# Fitting a nanobody to 2-hydroxychromene-2-carboxylate isomerase

A phenylalanine, flanked by histidine and proline, sits in a surface loop of 2-hydroxychromene-2-carboxylate isomerase from Pseudomonadota. It belongs to a patch rich in aromatic side chains, the site addressed here by a nanobody (VHH). Every structure and binding outcome below is predicted by computation, and none is measured.

Target sequence: MIEPDFITDLGSPNAYLVHKVLPQIESRTGARFRYRPCLLGGIFKETGNQSPFFAFADIKHKLDYEMLEVRRYVAAHDLTAFKFNSHFPMNTLTLMRMAASVELDAPDQLRAFFDAGFVGMWELDRDFTQDEVIRAHFSDAGFDADRLLARTSDTEVKAHLIANTQDAVGRGVFGMPTIFVGEEMFYGKERLAQIEAQILRQLS

Starting nanobody: QVQLQESGGGLVQAGGSLRLSCAASGNISGFGIMGWYRQAPGKEREFVAAIDNSGSTKYADSVKGRFTISRDNAKNTVYLQMNSLKPEDTAVYYCASLITQYWGQGTQVTVSS

Predicted complex (target, then binder):
Amino acid sequence: MIEPDFITDLGSPNAYLVHKVLPQIESRTGARFRYRPCLLGGIFKETGNQSPFFAFADIKHKLDYEMLEVRRYVAAHDLTAFKFNSHFPMNTLTLMRMAASVELDAPDQLRAFFDAGFVGMWELDRDFTQDEVIRAHFSDAGFDADRLLARTSDTEVKAHLIANTQDAVGRGVFGMPTIFVGEEMFYGKERLAQIEAQILRQLS
Amino acid sequence: QVQLQESGGGLVQAGGSLRLSCAASGNISGFGIMGWYRQAPGKEREFVAAIDNSGSTKYADSVKGRFTISRDNAKNTVYLQMNSLKPEDTAVYYCASLITQYWGQGTQVTVSS
């Protein structure tokens, strides 16, 4: 079984878009993507990068093209529930510490945690800077949200998210979505055909 | 749908100051990434400044150090403080919502020598 790494943060709209398409690749290839919680803001800090949705403000045609590509992706994959979050960009430190705690405590629930979080962020326009919004949303999704929020202050959880983020930077990650198939790095939502081809190459 | 209304333009002497406001209304819940652009007679519209929800800012080189973009999310308003104005700053100034790609109607700024 091939287990590609999906370097991801709930605050990335392009990571949401990839997340929604990965099950099709898993069905076709038998691969199982391993979700790796990393803090995108930490990656940006370490690499000097920034979100393309802000970086291209001074090159308006590039910004317009970035938005066109989002619309194309949504249309191509029939992602009619997608809504660009009105609170974007959002500090996702609390959310990503919750994800890190799930990776530590209940790794078999990690995929479901990301699915619930991506829905809240990119389909339901949730303001996840508010702990009460986080608590209500994840409780409705079947998580013990009080426990997850409490875990965000634990040194073990903080250190785990830092380690994941530092490991990603050390492997060359500068943004999201990023997928590794073995040691082969792929950046961007537009790389899925190449990712699938690499998975199939490694299976043979 | 977002509606954007600029105000605060006018005639000012070189070296003077103006403060532009951009009030957003309609179906919004906060502002993602907002910007100011300007268009001088006979020229293409050009970038001036941008600000995101976290307060991160970006400026065109030609205005850096003289102009300051800010926001008041409680009022759904973005501001452009323009100091040390030059005749070259004469333009129609437009507010934009960069994610939703909406534009205001513009406000005229004229800097006399």

Numbering is sequential along each chain and follows no antibody scheme. At the start, the binder's CDR1 and CDR2 face target loops carrying Phe54 and Phe88. CDR3 reaches the target's Phe53, Phe84 and helical residues Leu63, Asp64 and Met67, while framework residues lie against target Ala57, Asp58 and Lys60.

Each step mutates the binder and is compared with the current lead, the best design so far.

## Step 1: Ser56Asp/Gln101Leu

This pair gives a predicted loss. In CDR3, Gln101 hydrogen-bonds to the target's Asp64 and Arg71; leucine can only rest against Leu63 and Asp64, a plausible cost beside charged groups. CDR2 position 56 grazes target Phe54 either way, and framework Tyr37 stops packing against target Lys60.

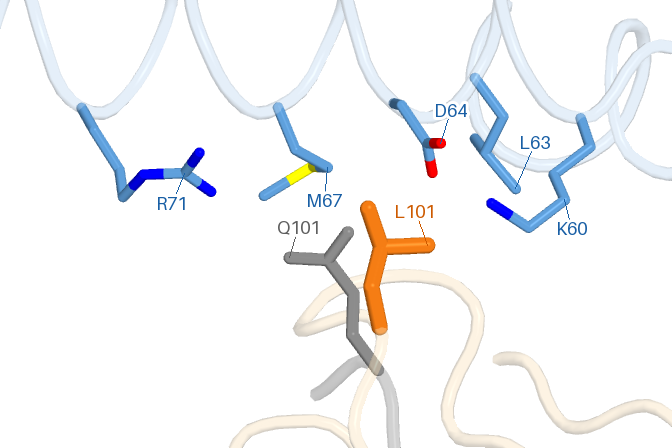
Gln101Leu near Lys60, Leu63, Asp64, Met67 and Arg71, with the old side chain gray, the new one orange and target residues blue. Throughout, dashed lines are the polar contacts of just the one model drawn; some don't hold up in repeat predictions, and the text doesn't count them.

## Step 2: Leu98Gln

The result is a predicted loss. Glutamine keeps this CDR3 position's contacts with target Ala57 and Leu63, but its amide probably suits those nonpolar neighbors less well. The binder also loses Tyr37's contacts with Ala57 and Lys60, and Gln101's bond to Asp64.

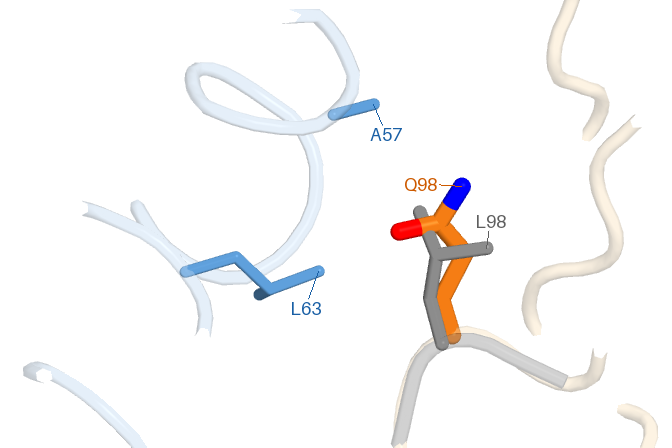
Leu98Gln beside target Ala57 and Leu63.

## Step 3: Leu98Ile/Ile99Leu

Swapping these isomers brings a predicted loss. Ile98 hardly reaches target Ala57 and Leu63, while Leu99 keeps Phe53 and Phe84 but trades Met67 for Phe88. The salt bridge from binder Lys58 to target Asp58 also disappears. With hydrophobicity nearly unchanged, side-chain shape seems to matter.

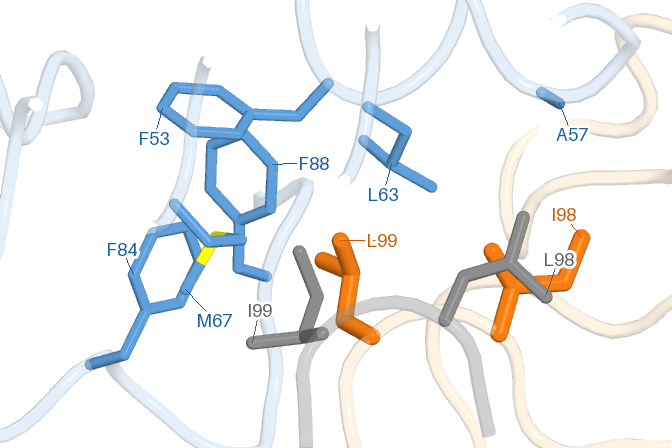
Leu98Ile/Ile99Leu among target Phe53, Ala57, Leu63, Met67, Phe84 and Phe88.

## Step 4: Ile33Val

Here there is a predicted gain, and the variant becomes the current lead. Ile33 in CDR1 lies against target Phe53, Phe54, Phe88 and Pro89; valine retains only Phe88, while binder Leu98 picks up target Lys60. The contacts do not readily explain the gain, though a shorter side chain may let the surfaces settle together.

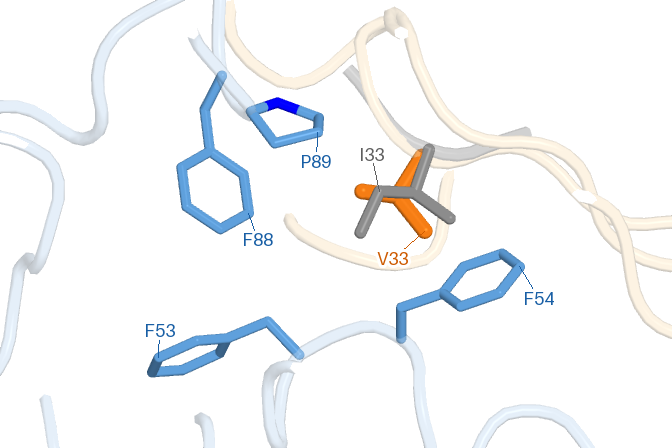
Ile33Val with target Phe53, Phe54, Phe88 and Pro89.

## Step 5: Gly30Leu/Gly32Ser

Replacing both CDR1 glycines produces a predicted loss. Position 30 has no stable target contact before or after. Gly32 skims target Ser86, Phe88 and Pro89, whereas Ser32 packs against Phe88, which binder Val33 no longer does. Reduced loop flexibility may contribute, but neither mutation is isolated.

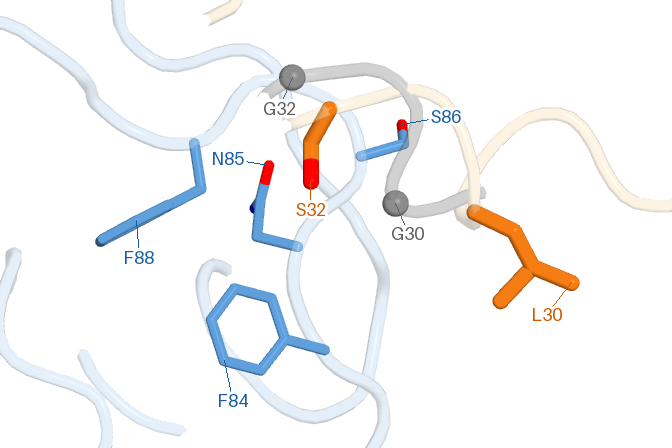
Gly30Leu/Gly32Ser near target Phe84, Asn85, Ser86 and Phe88.

## Step 6: Asn53Arg

Predicted binding is essentially unchanged, so the current lead stays. In CDR2, Asn53 hydrogen-bonds to the backbone of target His87. Arginine bonds to the Ser86 backbone instead and lies along His87 and Phe88, while binder Ser29 gains contact with Ser86. One backbone bond apparently substitutes for another.

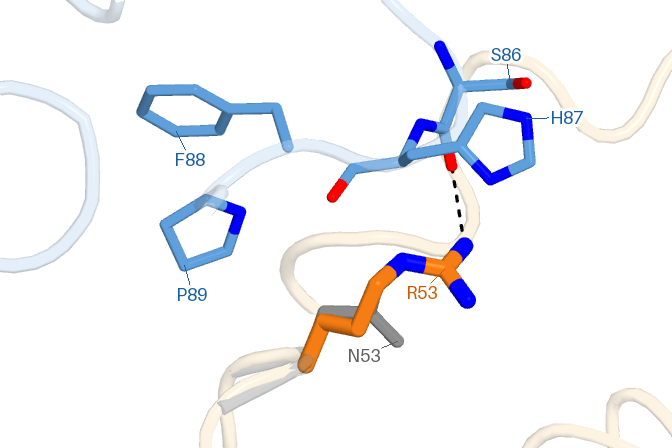
Asn53Arg beside target Ser86, His87, Phe88 and Pro89.

## Step 7: Ser54Phe/Ile99Gly

A large predicted loss follows, and the complex cannot be modelled with confidence. Glycine removes the side chain that met target Phe53, Met67 and Phe84, probably leaving a hydrophobic gap. A bulky ring at CDR2 position 54, where serine brushed target Pro89, could also interfere.

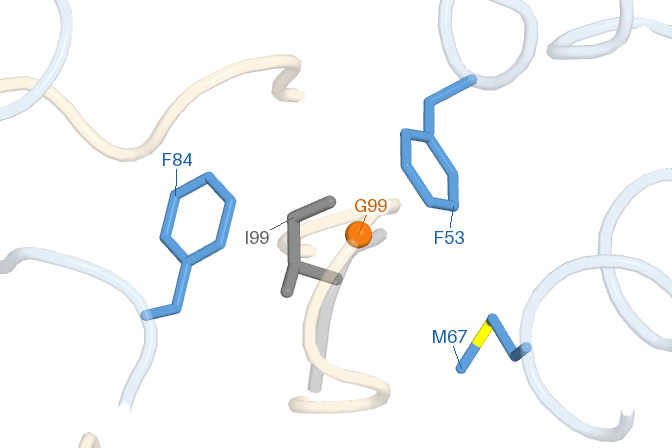
Ile99Gly with target Phe53, Met67 and Phe84.

## Step 8: Gly32Leu/Thr57His

The pair shows a large predicted loss and no reliable binding pose. Gly32 lay close to the target's Phe88 loop, and Thr57 in CDR2 only grazed target Phe54. Both replacements are bulkier, but without a pose the cause remains uncertain.

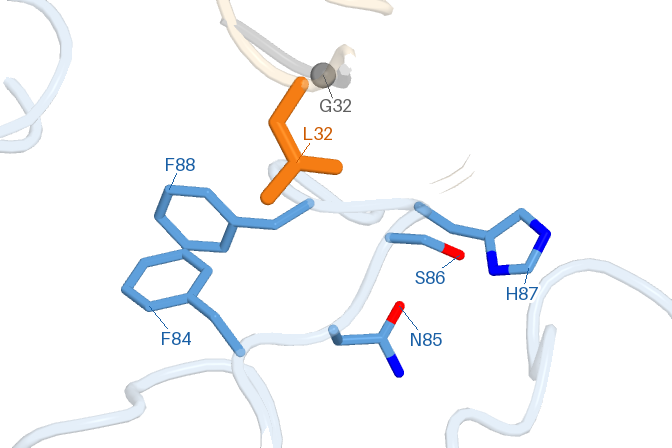
Gly32Leu beside the target loop from Phe84 to Phe88.

## Step 9: Gln101Ala

Alanine leads to a predicted loss. It gives up glutamine's hydrogen bonds to target Asp64 and Arg71 and makes only glancing contact with Lys60 and Asp64. This single mutation supports the reading of step 1: position 101 appears to need a polar group with enough reach.

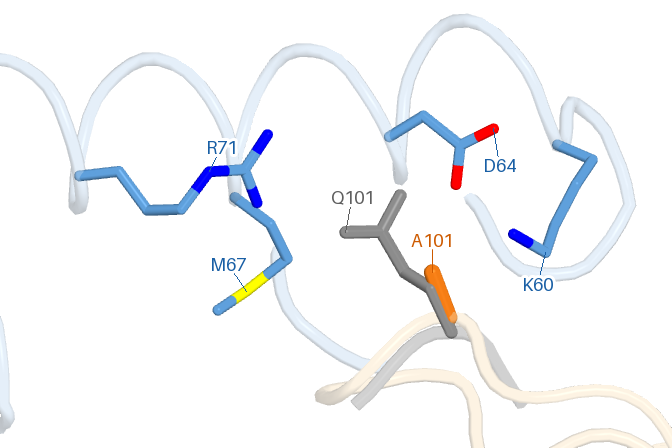
Gln101Ala near target Lys60, Asp64, Met67 and Arg71.

## Step 10: Gly32Asn/Ala50Arg

This combination incurs a large predicted loss, with no trustworthy pose. Ala50 in CDR2 sat against target Phe54, where a long, charged arginine may be hard to accommodate. Asparagine also adds bulk beside the target's Phe88 loop, and this step cannot separate the two.

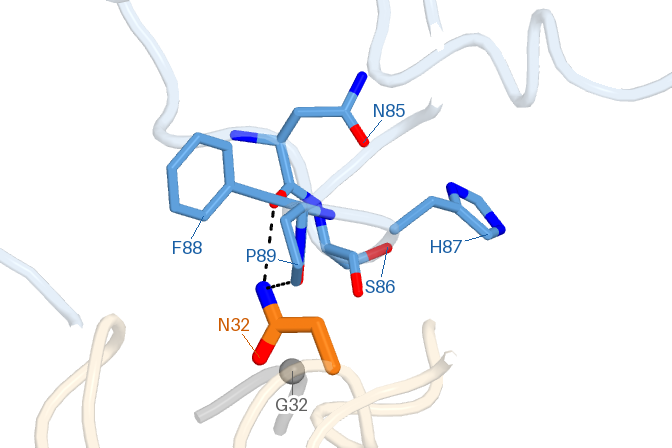
Gly32Asn beside the target loop from Asn85 to Pro89.

## Step 11: Gly32Asn/Ile99Phe

A predicted gain makes this variant the current lead. Asn32 hydrogen-bonds to the backbone of target Asn85 and Phe88. Phe99 keeps isoleucine's partners, Phe53, Met67 and Phe84, and adds Leu63 and Phe88, suggesting that the ring fills this hydrophobic pocket better.

Binder Asn53 shifts from the His87 backbone to those of Ser86 and Phe88, and Leu98 gains a backbone bond to Lys60, while Val33 and Tyr37 lose some packing. Neither mutation earns sole credit, but Asn32 is evidently tolerated, which casts suspicion on Arg50 in step 10.

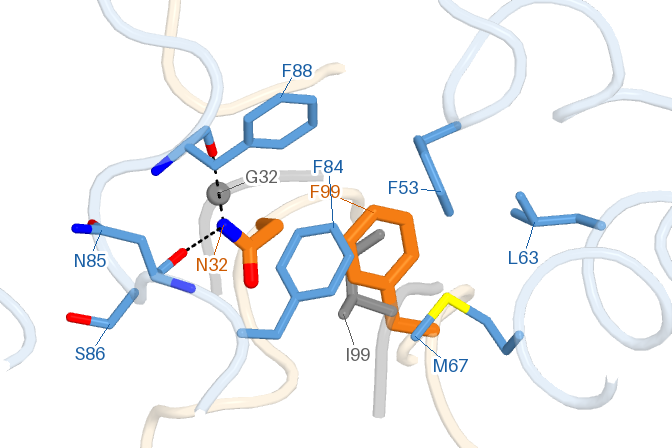
Gly32Asn/Ile99Phe with target Phe53, Leu63, Met67, Phe84, Asn85, Ser86 and Phe88.

## Step 12: Phe99Val/Gln101Gly

Shrinking both residues causes a large predicted loss. Valine reaches only Phe84 in the target pocket, and glycine drops the hydrogen bond to Asp64. Backbone bonds from binder Leu98 and Thr100 to target Lys60 also vanish. New framework packing against Lys60 does not appear to compensate.

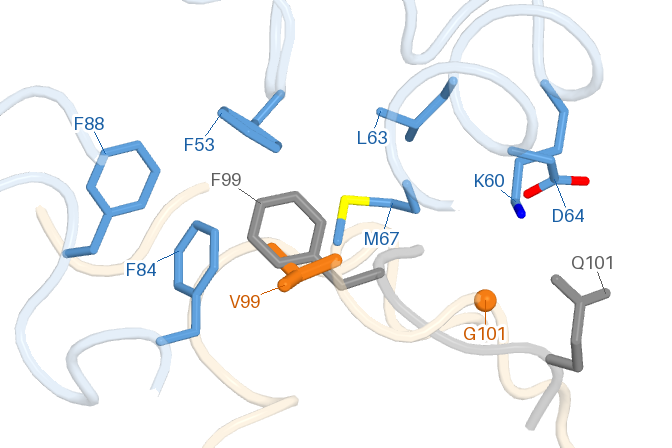
Phe99Val/Gln101Gly with target Phe53, Lys60, Leu63, Asp64, Met67, Phe84 and Phe88.

## Step 13: Ile28Pro/Ser56Asn

These mutations yield a predicted gain and are both carried forward. Pro28 lightly touches target Ser86, where isoleucine had no lasting contact. Asn56 packs against target Phe54 as serine did in the preceding lead, and binder Ser54 gains a hydrogen bond to the Pro89 backbone. Proline may steady CDR1, though its share of the gain is unknown.

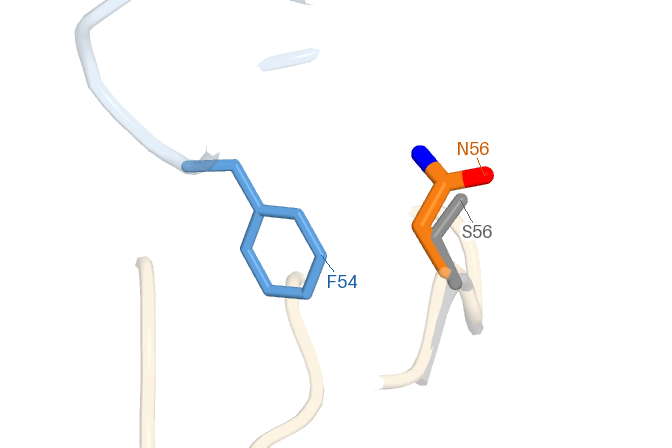
Ser56Asn beside target Phe54.

## Step 14: Thr57Ser/Phe99Tyr

The outcome is a large predicted loss, and no dependable pose emerges. Tyrosine would bring a hydroxyl into the nonpolar pocket that Phe99 occupies, where it might crowd the walls or lack a bonding partner. Thr57 has little contact with target Phe54, but its replacement could still disturb CDR2.

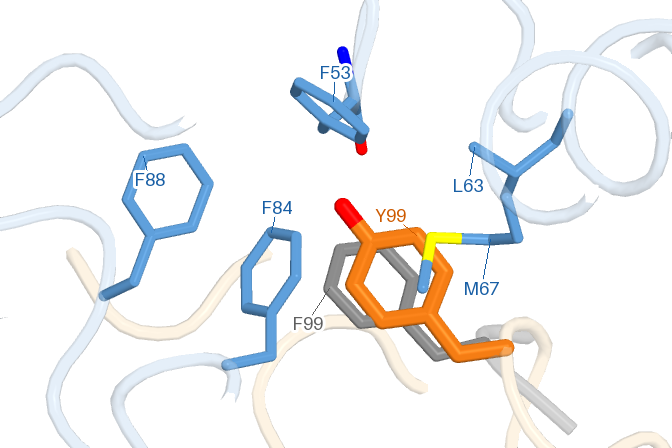
Phe99Tyr, laid onto the earlier design's pose, among target Phe53, Leu63, Met67, Phe84 and Phe88.

## Step 15: Asn56Arg/Ser97Gly

Together these give a large predicted loss. Arg56 still meets target Phe54, and CDR3 position 97 still skims target Lys60. The visible changes lie elsewhere: binder Ser54 loses its bond to Pro89, and Leu98 loses both its packing and its backbone bond to Lys60. Glycine may loosen CDR3, or arginine may displace CDR2.

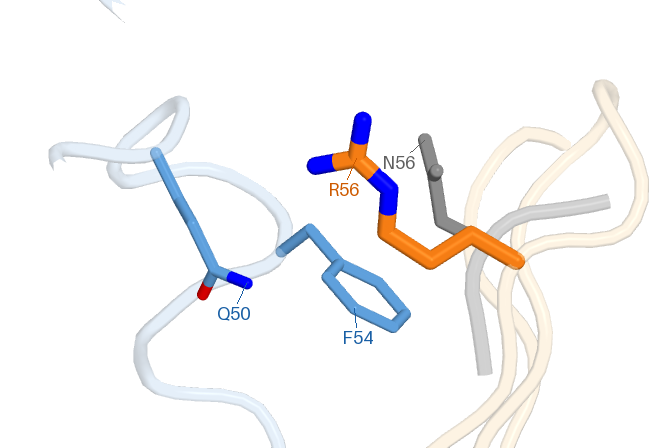
Asn56Arg near target Gln50 and Phe54.

## Step 16: Ser29Thr

The prediction stays about level, and the mutation is not kept. Ser29 in CDR1 grazes target Phe84 and Ser86, whereas threonine hydrogen-bonds to the Phe84 backbone. An extra bond need not help, perhaps because it only replaces one made with water.

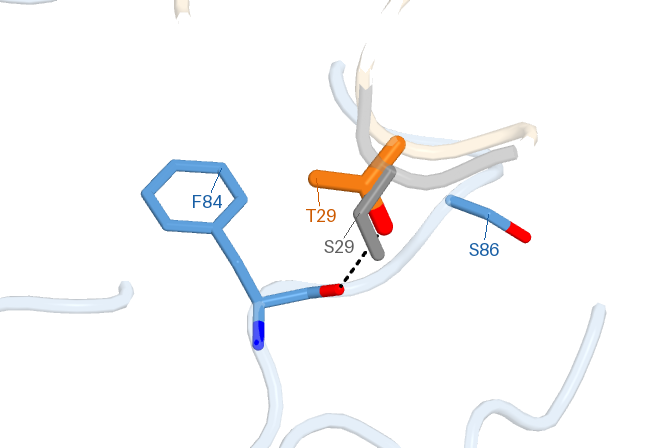
Ser29Thr beside target Phe84 and Ser86.

## Step 17: Thr57Tyr/Lys58Ile

This pair suffers a large predicted loss. Lys58 in CDR2 packs against target Phe54 and Asp58, hydrogen-bonds to the Ala55 backbone and forms a salt bridge with Asp58. Isoleucine keeps only the Phe54 contact, and Tyr57 adds no appreciable packing. Losing the amine is a likely cause, although every variant that alters Thr57 also fares poorly.

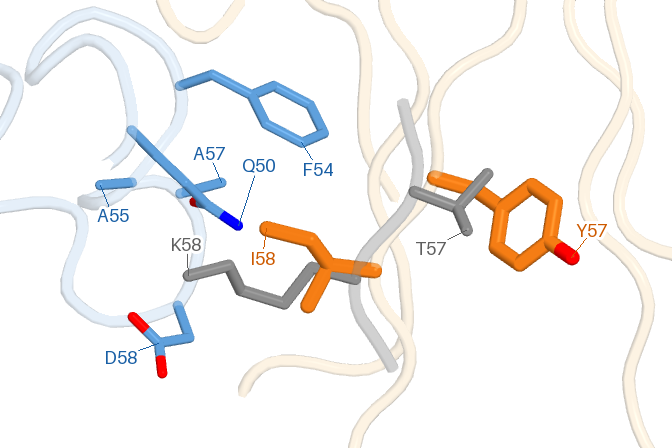
Thr57Tyr/Lys58Ile with target Gln50, Phe54, Ala55, Ala57 and Asp58.

## Step 18: Leu98Trp

Tryptophan results in a large predicted loss. It abandons leucine's contacts with target Ala57 and Lys60 and enters the pocket of Phe53, Leu63, Met67, Phe84 and Phe88. Binder Phe99 in turn loses Phe53, Leu63 and Phe84. The two aromatic side chains appear to compete for one space.

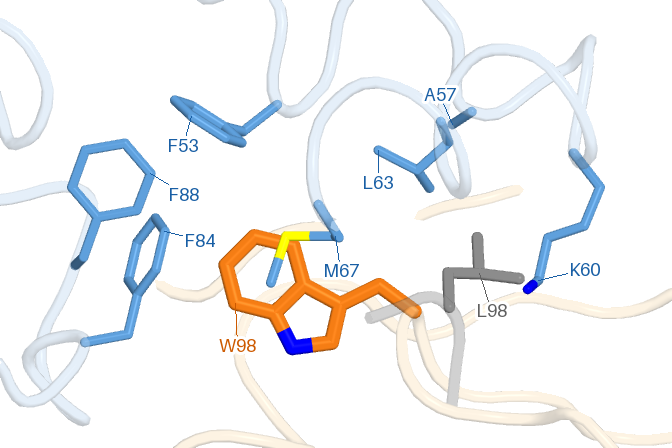
Leu98Trp with target Phe53, Ala57, Lys60, Leu63, Met67, Phe84 and Phe88.

## The resulting design

The best design is the lead from step 13, carrying Ile28Pro/Gly32Asn/Ile33Val/Ser56Asn/Ile99Phe. It shows a large predicted gain over the starting nanobody, and its interface is modelled with confidence.

Final nanobody: QVQLQESGGGLVQAGGSLRLSCAASGNPSGFNVMGWYRQAPGKEREFVAAIDNSGNTKYADSVKGRFTISRDNAKNTVYLQMNSLKPEDTAVYYCASLFTQYWGQGTQVTVSS

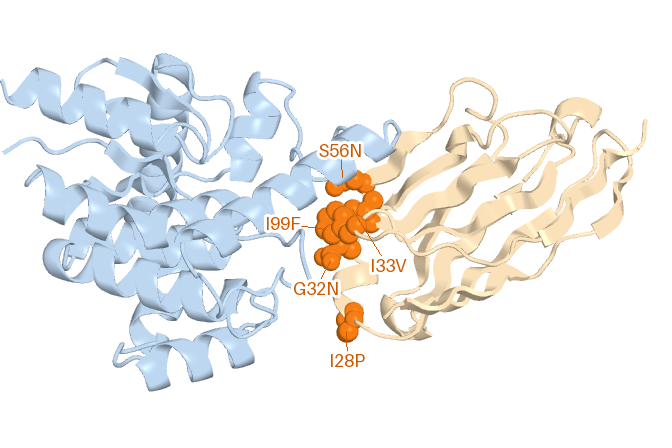
The whole final complex, with the target pale blue, the binder pale orange and side chains that differ from the start as orange spheres.

## What this target wants from a binder

The predictions favor phenylalanine at binder position 99, filling the target pocket of Phe53, Leu63, Met67, Phe84 and Phe88. Beside it, they favor leucine at 98, lying against target Ala57 and Lys60, with the CDR3 backbone bonded to Lys60.

Polar contacts surround this core. The favored binder offers Gln101 to target Asp64 and Lys58 to target Asp58. Its Asn32, Asn53 and Ser54 bond to the target backbone between Asn85 and Pro89, with arginine an equal alternative at 53. Against target Phe54, it presents the compact Val33, Ala50 and Asn56.

The clearest things to avoid, by these predictions, are glutamine or tryptophan at binder position 98 and alanine at 101. Paired mutations also warn, less directly, against shrinking Phe99 or adding a hydroxyl to it, placing arginine at 50 or 56, and replacing Thr57, Lys58 or Ser97. Additional contacts alone do not ensure a predicted gain, so each mutation should be weighed with what its neighbors give up.